# A two-helix minibinder against a Paniceae protein, substitution by substitution

The starting design was a 64-residue minibinder made of two helices joined by an acidic loop. It lay across a largely helical surface of its target, a reverse transcriptase zinc-binding domain-containing protein from Paniceae grasses, possibly represented here by a single domain.

Target sequence: MNLPSYHCVLCVQQEEETIQHLFFECPFSQACWIFLGIQWNLSLPPLDMVITSRENFGSTIFREIVILATWSIWCHRNSIIFDNKNLSFMAWRASFVREMDLVTLRAKPVVKEQINSFFE

Starting binder: EKFLKIKLKKFTKKINEKIKEIIMDFLVKNNDDDDDDDEFDKLLLEFFKTMEKFIELFKIFKKL

Predicted starting complex, target first:
């Protein structure tokens, strides 16, 4: 029995909300990672999963992309639960881009160029 | 319950503001280091651990 209070709000299939589902297995989050070019090997322990994805991605801005995209997924989930917003990939993307812009404003020139090059 | 939802929203907002400060401080402070992958991995895992606590709290709230 799947109680409504346990469902992931980002998942049209109403799977249970866990960290593993919310950030990695959920089709919404998978679409986010595909958009960013991030591949997760979900059969690995969490640390090995991060290490492998960093090596695959090959960009020095991996950490900025991953933490801010993860944060934006969390914020979008909260907006649906608490602020009556609708599930929207475009809203997630706008939030992610906004956060990346804030990091870019404070970044050293090398990192700023790497971020700008990624979004071209 | 609208009242309990408002309480959970306020608590979540307070903690999320602190989490965002930690994230931004890390990214700005370390953006001129060549590679501090060990500290990033720890931060990311702590981020997930913190979010897991919020998810469990939300599930408890929904049972009430």
């Amino acid at each position: 029995m799947n109680l409504p209070s346990y469902h992931c709000v980002l998942c049209v299939q109403q799977e249970e909300e866990t960290i593993q589902h919310l950030f990695f297995e959920c089709p919404f989050s998978q679409a986010c990672w595909i958009f960013l070019g991030i591949q997760w090997n979900l059969s690995l322990p969490p640390l090995d999963m991060v290490i492998t994805s960093r090596e695959n991605f090959g960009s020095t801005i991996f950490r900025e992309i991953v933490i801010l995209a993860t944060w934006s997924i969390w914020c979008h989930r909260n907006s649906i639960i608490f602020d009556n917003k609708n599930l929207s990939f475009m809203a997630w993307r706008a939030s992610f881009v906004r956060e990346m812009d804030l990091v870019t404003l404070r970044a050293k020139p090398v990192v700023k160029e790497q971020i700008n090059s990624f979004f071209e | 319950e609208k009242f309990l939802k408002i309480k959970l929203k306020k608590f979540t907002k307070k903690i999320n503001e602190k989490i965002k400060e930690i994230i931004m401080d890390f990214l700005v402070k370390n953006n001129d280091d060549d590679d501090d992958d060990d500290e990033f991995d720890k931060l990311l895992l702590e981020f997930f651990k913190t979010m897991e606590k919020f998810i469990e709290l939300f599930k408890i709230f929904k049972k009430l």

The binder's first helix ran from target Phe82, past Trp71, to Arg106. Its second helix returned from target Arg54, across Ile67, Phe23 and Trp74, to Tyr6. All structures and binding effects described here were computed, and none has been checked by experiment.

## Round 1: Asn30Ala + Glu52Ala

Asn30Ala + Glu52Ala was expected to weaken binding. In the binder's loop, Asn30 had made a backbone hydrogen bond to target Arg63, while Glu52 in the second helix had rested against target Ile19. The alanines only grazed those partners. Either loss could have mattered, and the starting design was kept.

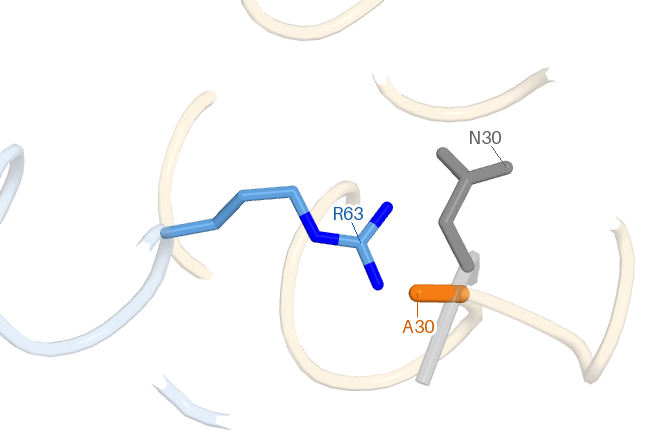
Asn30Ala beside target Arg63, with the old side chain in gray, the new one in orange and target residues in blue. Here and below, any dashes link polar atoms that lie close in one sampled model; the text goes by what most predictions agree on, which may be fewer bonds.

## Round 2: Met24Ala + Phe26Lys

For the Met24Ala + Phe26Lys variant, we expected much weaker binding than for the best design so far. Binder Met24 had packed against target Leu102 and Val103, while Phe26 had brushed target Arg63. The variant could not be placed reliably, so its contacts offered no explanation. Removing hydrophobic bulk from the first helix, or bringing a lysine near an arginine, may have contributed.

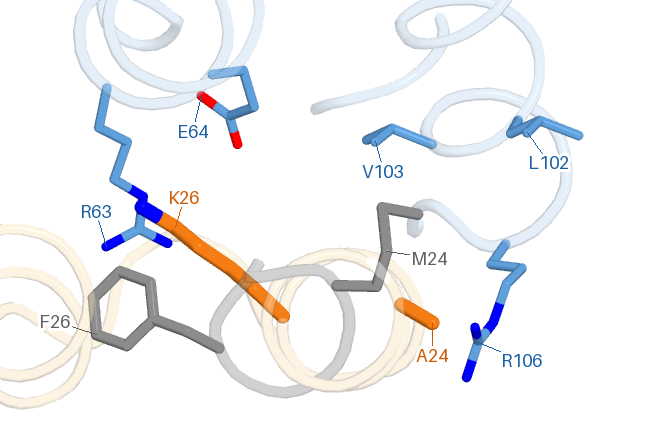
Met24Ala + Phe26Lys laid onto the earlier pose, with target Arg63, Glu64, Leu102, Val103 and Arg106.

## Round 3: Phe40Tyr + Phe47Ser

The predicted effect of Phe40Tyr + Phe47Ser on affinity was severely detrimental. Binder Phe40 had covered target Phe62, Arg63, Val66 and Ile67, but tyrosine kept only Arg63. Phe47 had covered target Ile67, Thr70 and Trp71, where serine found no lasting contact. Binder Leu27 also lost target Ile67 and Leu68. Despite new contacts nearby, the more polar pair apparently disrupted the hydrophobic center of the interface.

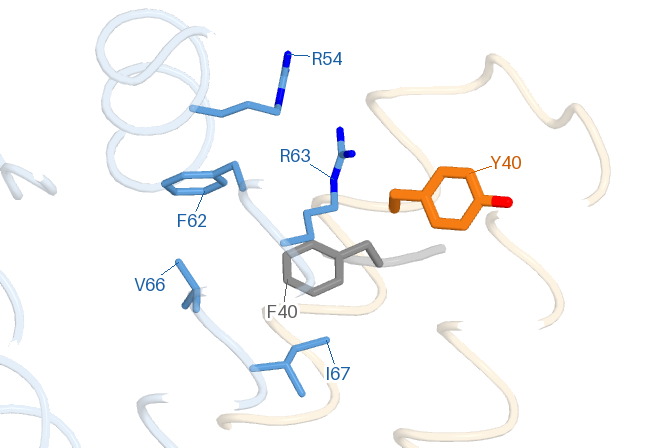
Phe40Tyr with target Arg54, Phe62, Arg63, Val66 and Ile67.

## Round 4: Leu8Val + Met24Leu

With Leu8Val + Met24Leu, binding would probably have been compromised. At binder position 8, valine still packed against target Phe82. Leu24, however, only skimmed target Val103 and Arg106, giving up methionine's packing on Leu102 and Val103. A new salt bridge from binder Asp32 to target Lys108 apparently did not compensate. Both side chains had become shorter, and either could have been responsible.

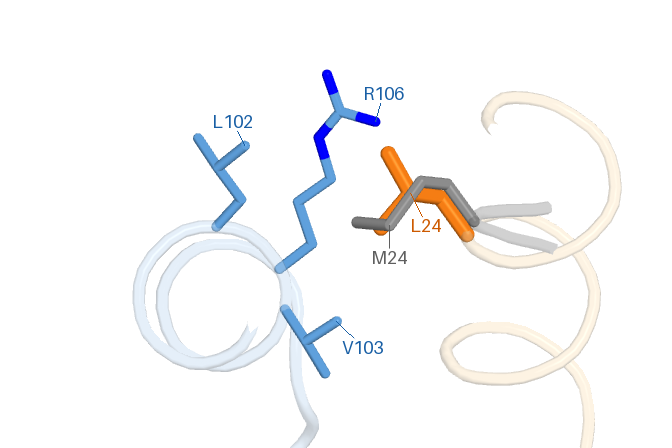
Met24Leu with target Leu102, Val103 and Arg106.

## Round 5: Asp37Glu + Phe47Trp

Asp37Glu + Phe47Trp brought a large predicted loss of affinity. Binder Glu37 preserved the salt bridge to target Arg54, and Trp47 met the same target residues as before: Ile67, Thr70 and Trp71. Binder Phe40 lost target Val66, while Asp41 and Leu45 gained packing. The larger side chains may have strained the fit, but these contacts did not explain so steep a drop.

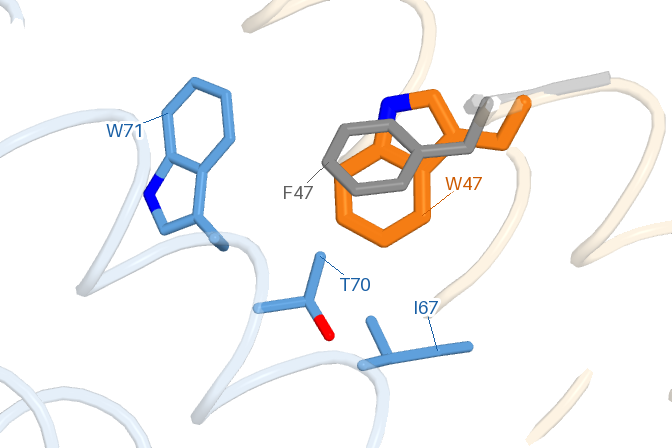
Phe47Trp with target Ile67, Thr70 and Trp71.

## Round 6: Lys9Arg + Phe58Tyr

Lys9Arg + Phe58Tyr was expected to improve binding. Like the lysine before it, binder Arg9 packed against target Phe82 and formed a salt bridge with Asp83. Tyr58 likewise kept phenylalanine's contact with target Ile81. Both retained the old chemistry while adding hydrogen-bonding capacity, though the unchanged partners left the gain unexplained. The pair was carried forward.

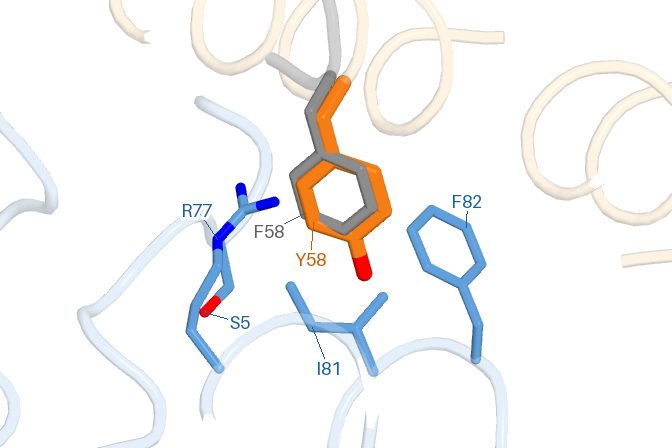
Phe58Tyr with target Ser5, Arg77, Ile81 and Phe82.

## Round 7: Lys5Phe + Phe54Leu

We expected the Lys5Phe + Phe54Leu variant to bind more strongly than the best design so far. Binder Phe5 gave up lysine's hydrogen bond to the backbone of target Ile81 but still packed against Phe82, plausibly a better match for an aromatic ring. Leu54 maintained contact with target Trp74, and binder Leu43 now reached target Ile67. Both substitutions were kept, their separate contributions unknown.

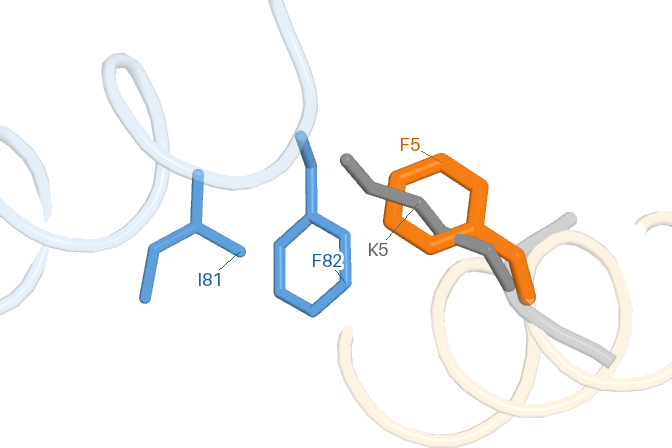
Lys5Phe with target Ile81 and Phe82.

## Round 8: Val28Asp + Asp37Asn

Val28Asp + Asp37Asn had essentially no predicted effect on affinity. Binder Asp28 turned valine's packing against target Arg106 into a salt bridge. Meanwhile, neutral Asn37 lost the salt bridge to target Arg54 but stayed against it. Packing on target Leu102, Lys108 and Ile67 also thinned. The gains and losses may have canceled, and the round 7 design stayed in place.

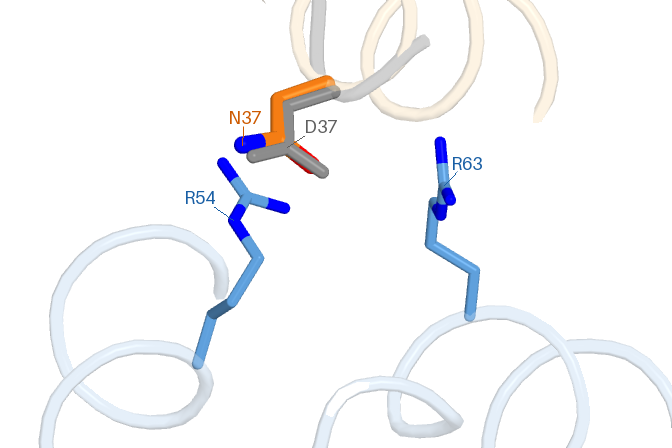
Asp37Asn with target Arg54 and Arg63.

## Round 9: Arg9Lys + Lys20Tyr + Asn31Asp + Asp41Glu

Making Arg9Lys + Lys20Tyr + Asn31Asp + Asp41Glu would probably have left binding about the same. Binder Lys9 retained target Phe82 and Asp83. Tyr20 stayed against target Trp71 and replaced the salt bridge to Glu99 with a hydrogen bond and packing. Asp31 loosened contact with target Lys108, while Glu41 lost the bridge to target Arg54 but added packing on Ile51. Those two salt bridges seemed replaceable in this combination, which was not adopted.

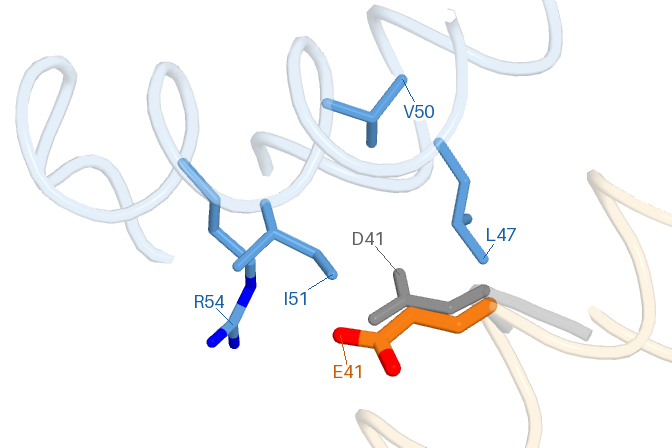
Asp41Glu with target Leu47, Val50, Ile51 and Arg54.

## Round 10: Ile23Met + Lys29Asn + Asp32Leu + Asp37Asn

Ile23Met + Lys29Asn + Asp32Leu + Asp37Asn gave a predicted gain in affinity. In the binder's loop, Asp32 had lacked a steady partner, whereas leucine settled against target Thr60, Val110, Val111 and Gln114. The valines offered a natural home for a hydrophobic side chain. Binder Met23 added target Leu68 to the existing contacts with Ile67 and Trp71.

Hydrogen bonds also formed around the loop. Previously unengaged, binder position 29 made a backbone bond to target Lys108, which binder Asn31 also bonded. Binder Asn30 engaged target Arg63 and Glu64, and Asn37 traded the Arg54 salt bridge for a bond to Arg63. Binder Arg9 and Asp36 lost their bridges to target Asp83 and Arg63, respectively. Better packing and loop anchoring probably outweighed these losses, though no substitution was isolated. All four were carried forward.

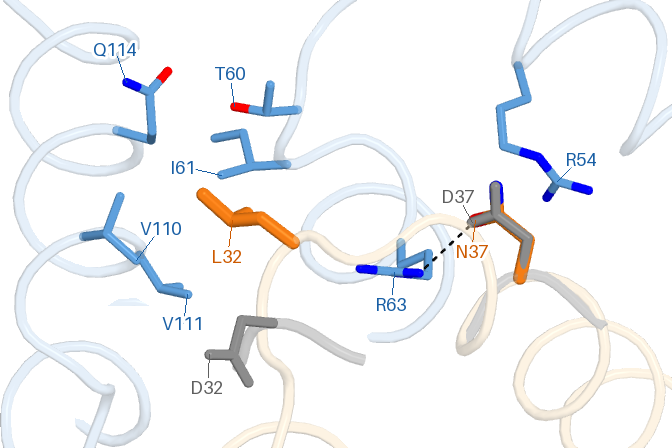
Asp32Leu and Asp37Asn, with the old binder laid onto the new pose, beside target Arg54, Thr60, Ile61, Arg63, Val110, Val111 and Gln114.

## Round 11: Met24Asp + Lys62Leu

Met24Asp + Lys62Leu was expected to leave binding as it was. Binder Asp24 gave up packing on target Val103 and sat near the like-charged Glu99, while Leu62 kept lysine's contact with target Tyr6. Leucine may have offset a penalty, or methionine may have mattered little in this design. Either way, rounds 2 and 4 could not be read as proof that Met24 was essential. Neither substitution was kept.

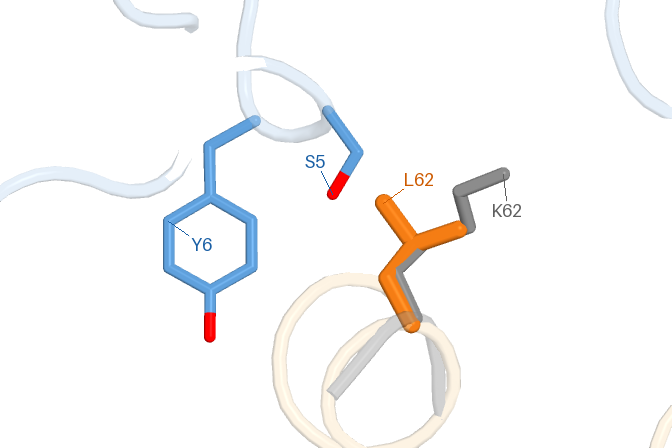
Lys62Leu with target Ser5 and Tyr6.

## Round 12: Leu27Phe + Asn30Ala

For Leu27Phe + Asn30Ala, we expected weaker binding than for the best design so far. Binder Phe27 met the same target residues as leucine: Glu64, Ile67, Leu68 and Val103. Ala30 lost the hydrogen bonds to target Arg63 and Glu64, and binder Asn37 also let go of Arg63. A crowded ring or a looser loop could have accounted for the decline.

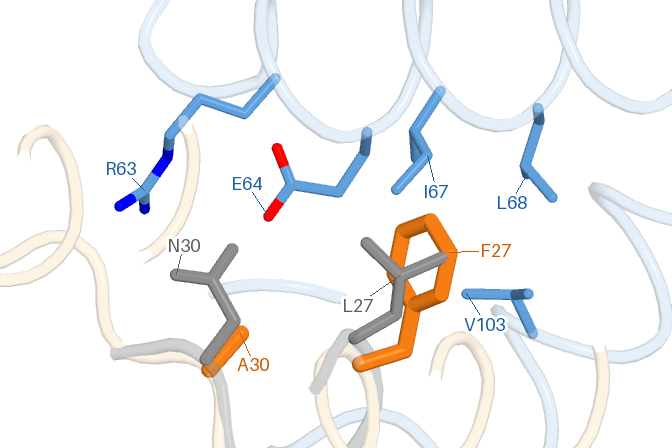
Leu27Phe + Asn30Ala with target Arg63, Glu64, Ile67, Leu68 and Val103.

## Round 13: Ile19Leu + Leu57Ala

No real effect on affinity was predicted for Ile19Leu + Leu57Ala. Binder Leu19 packed against target Trp71 as its isomer had, and binder Met51 picked up that tryptophan too. Position 57 had no persistent target contact in either form. Swapping similar side chains and trimming an unengaged one seemed harmless, but offered no reason to replace the round 10 design.

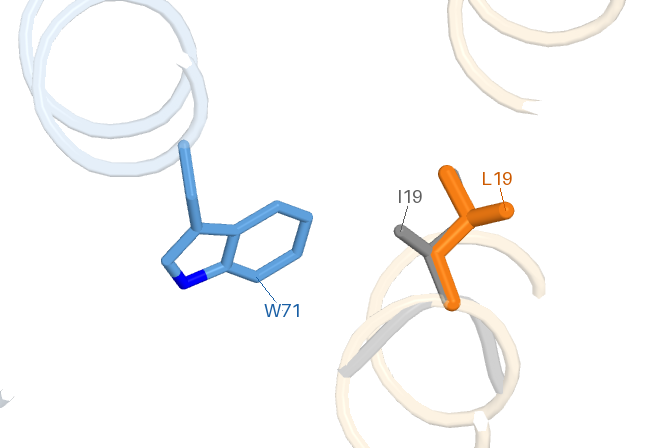
Ile19Leu with target Trp71.

## Round 14: Phe5Trp + Lys20Arg + Leu44Asn + Tyr58Gly

Had Phe5Trp + Lys20Arg + Leu44Asn + Tyr58Gly been made, binding would probably have suffered. Binder Trp5 reached beyond target Phe82 to Met1 and Leu3, and Arg20 preserved the contacts with target Trp71 and Glu99. Position 44 stayed in only light contact, but its neighbors Asp41 and Leu45 lost target Leu47. Gly58 surrendered tyrosine's packing on target Tyr6 and Ile81. That loss, glycine's tendency to destabilize helices and the new polarity at 44 were all plausible costs.

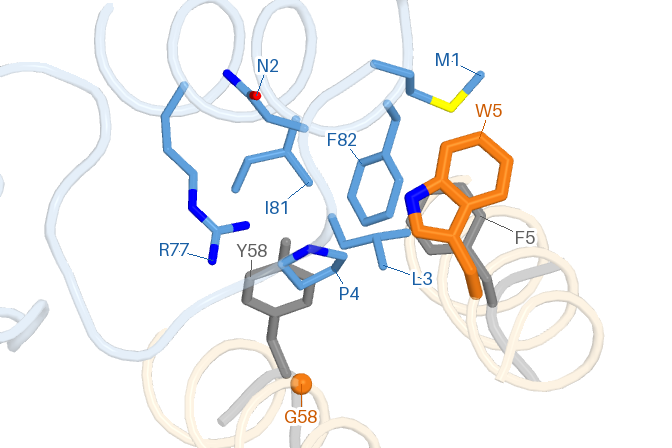
Phe5Trp and Tyr58Gly with target Met1, Asn2, Leu3, Pro4, Arg77, Ile81 and Phe82.

## Round 15: Phe26Tyr + Leu27Phe + Asp36Asn + Lys63Phe

Phe26Tyr + Leu27Phe + Asp36Asn + Lys63Phe led to a predicted loss of affinity. Binder positions 26 and 36 still only brushed target Arg63, and binder position 63 remained unengaged. Phe27 again kept leucine's partners, but nearby Met24 lost target Val103, Asn29 lost its bond to target Lys108, and Asn30 lost its bond to target Arg63. Together with round 12, this suggested that the larger ring disturbed its surroundings.

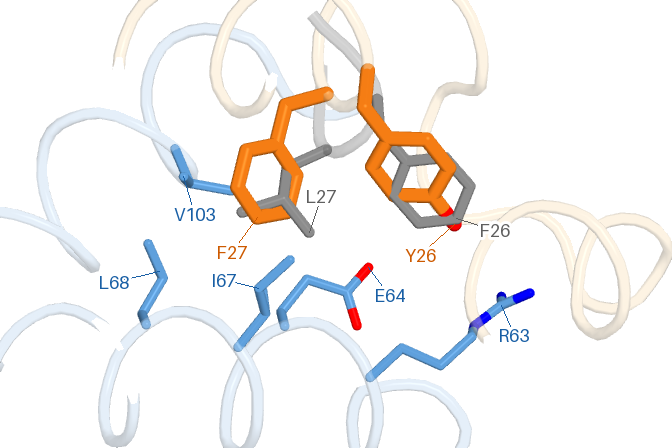
Leu27Phe and Phe26Tyr with target Arg63, Glu64, Ile67, Leu68 and Val103.

## Round 16: Leu43Glu + Leu44Asp

Leu43Glu + Leu44Asp was expected to weaken binding sharply. Binder Leu43 had packed against target Ile67, and Leu44 had lightly touched target Val50, Val66 and Ile67. No trustworthy binding arrangement emerged for the variant. Its carboxylates would likely have had to shed water against a nonpolar surface, a high price even where the original contact was light.

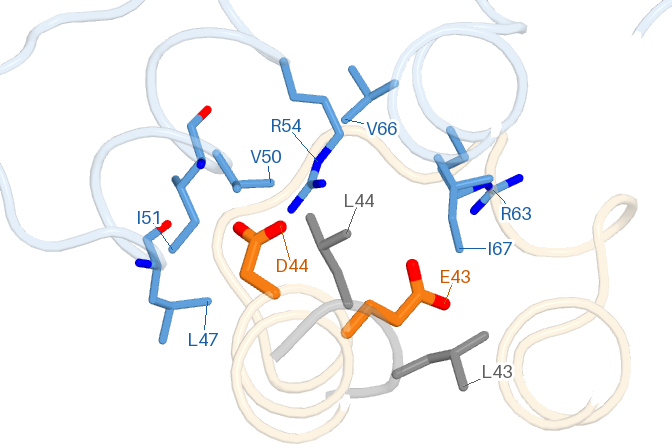
Leu43Glu + Leu44Asp laid onto the earlier pose, with target Leu47, Val50, Ile51, Arg54, Arg63, Val66 and Ile67.

## Round 17: Lys20Arg + Asn30Ala

We expected Lys20Arg + Asn30Ala to bind on a par with the best design so far. Binder Arg20 kept the packing on target Trp71 and the salt bridge to Glu99. Ala30 again gave up the hydrogen bonds to target Arg63 and Glu64, while salt bridges returned from binder Arg9 to target Asp83 and from binder Asp36 to target Arg63. Asn30 thus appeared dispensable here, pointing further toward Leu27Phe as the trouble in round 12. The pair was not kept.

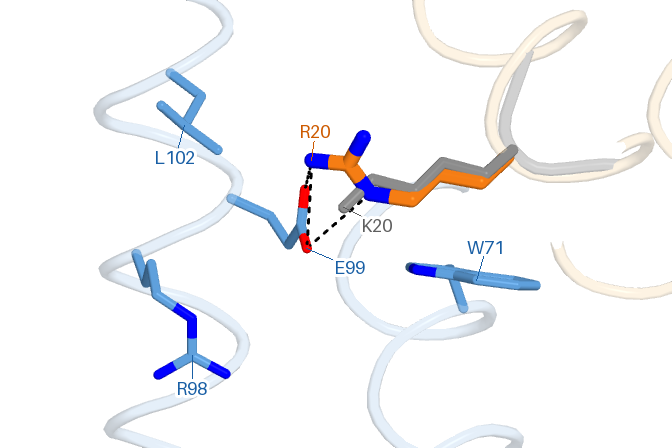
Lys20Arg with target Trp71, Arg98, Glu99 and Leu102.

## The final design

The best design overall came from round 10 and carried Lys5Phe + Lys9Arg + Ile23Met + Lys29Asn + Asp32Leu + Asp37Asn + Phe54Leu + Phe58Tyr. It was predicted to bind far better than the starting design, with a confidently modeled interface.

Final binder: EKFLFIKLRKFTKKINEKIKEIMMDFLVNNNLDDDDNDEFDKLLLEFFKTMEKLIELYKIFKKL

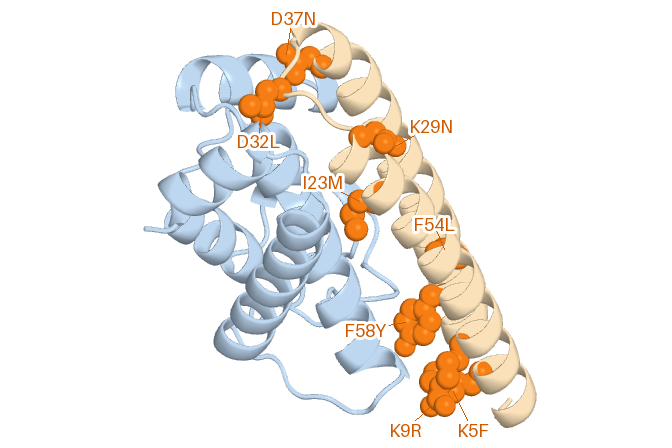
The final complex, with the target in pale blue, the binder in pale orange and side chains that differ from the start as orange spheres.

## What this target wants from a binder

The predictions favored a hydrophobic center over target Val66, Ile67, Leu68 and Trp71, supplied by binder Met23, Leu27, Phe40, Leu43 and Phe47, with Leu44 alongside. Binder Phe48, Met51 and Ile55, never varied, continued that surface over target Phe23 and Trp74.

Toward the edges, the favored designs placed binder Phe5 against target Phe82, Tyr58 against target Tyr6 and Ile81, and Leu32 against target Val110 and Val111. Neutral polar residues in and near the loop hydrogen-bonded to target Arg63, Glu64 and Lys108, while individual salt bridges often appeared exchangeable.

The predictions disfavored combinations that put polar or charged side chains at binder positions 40, 43, 44 and 47, larger rings at 27 or 47, or glycine at 58. Since every substitution came with others, these preferences remain inferences, but they favor preserving the close-fitting center and adding packing around it.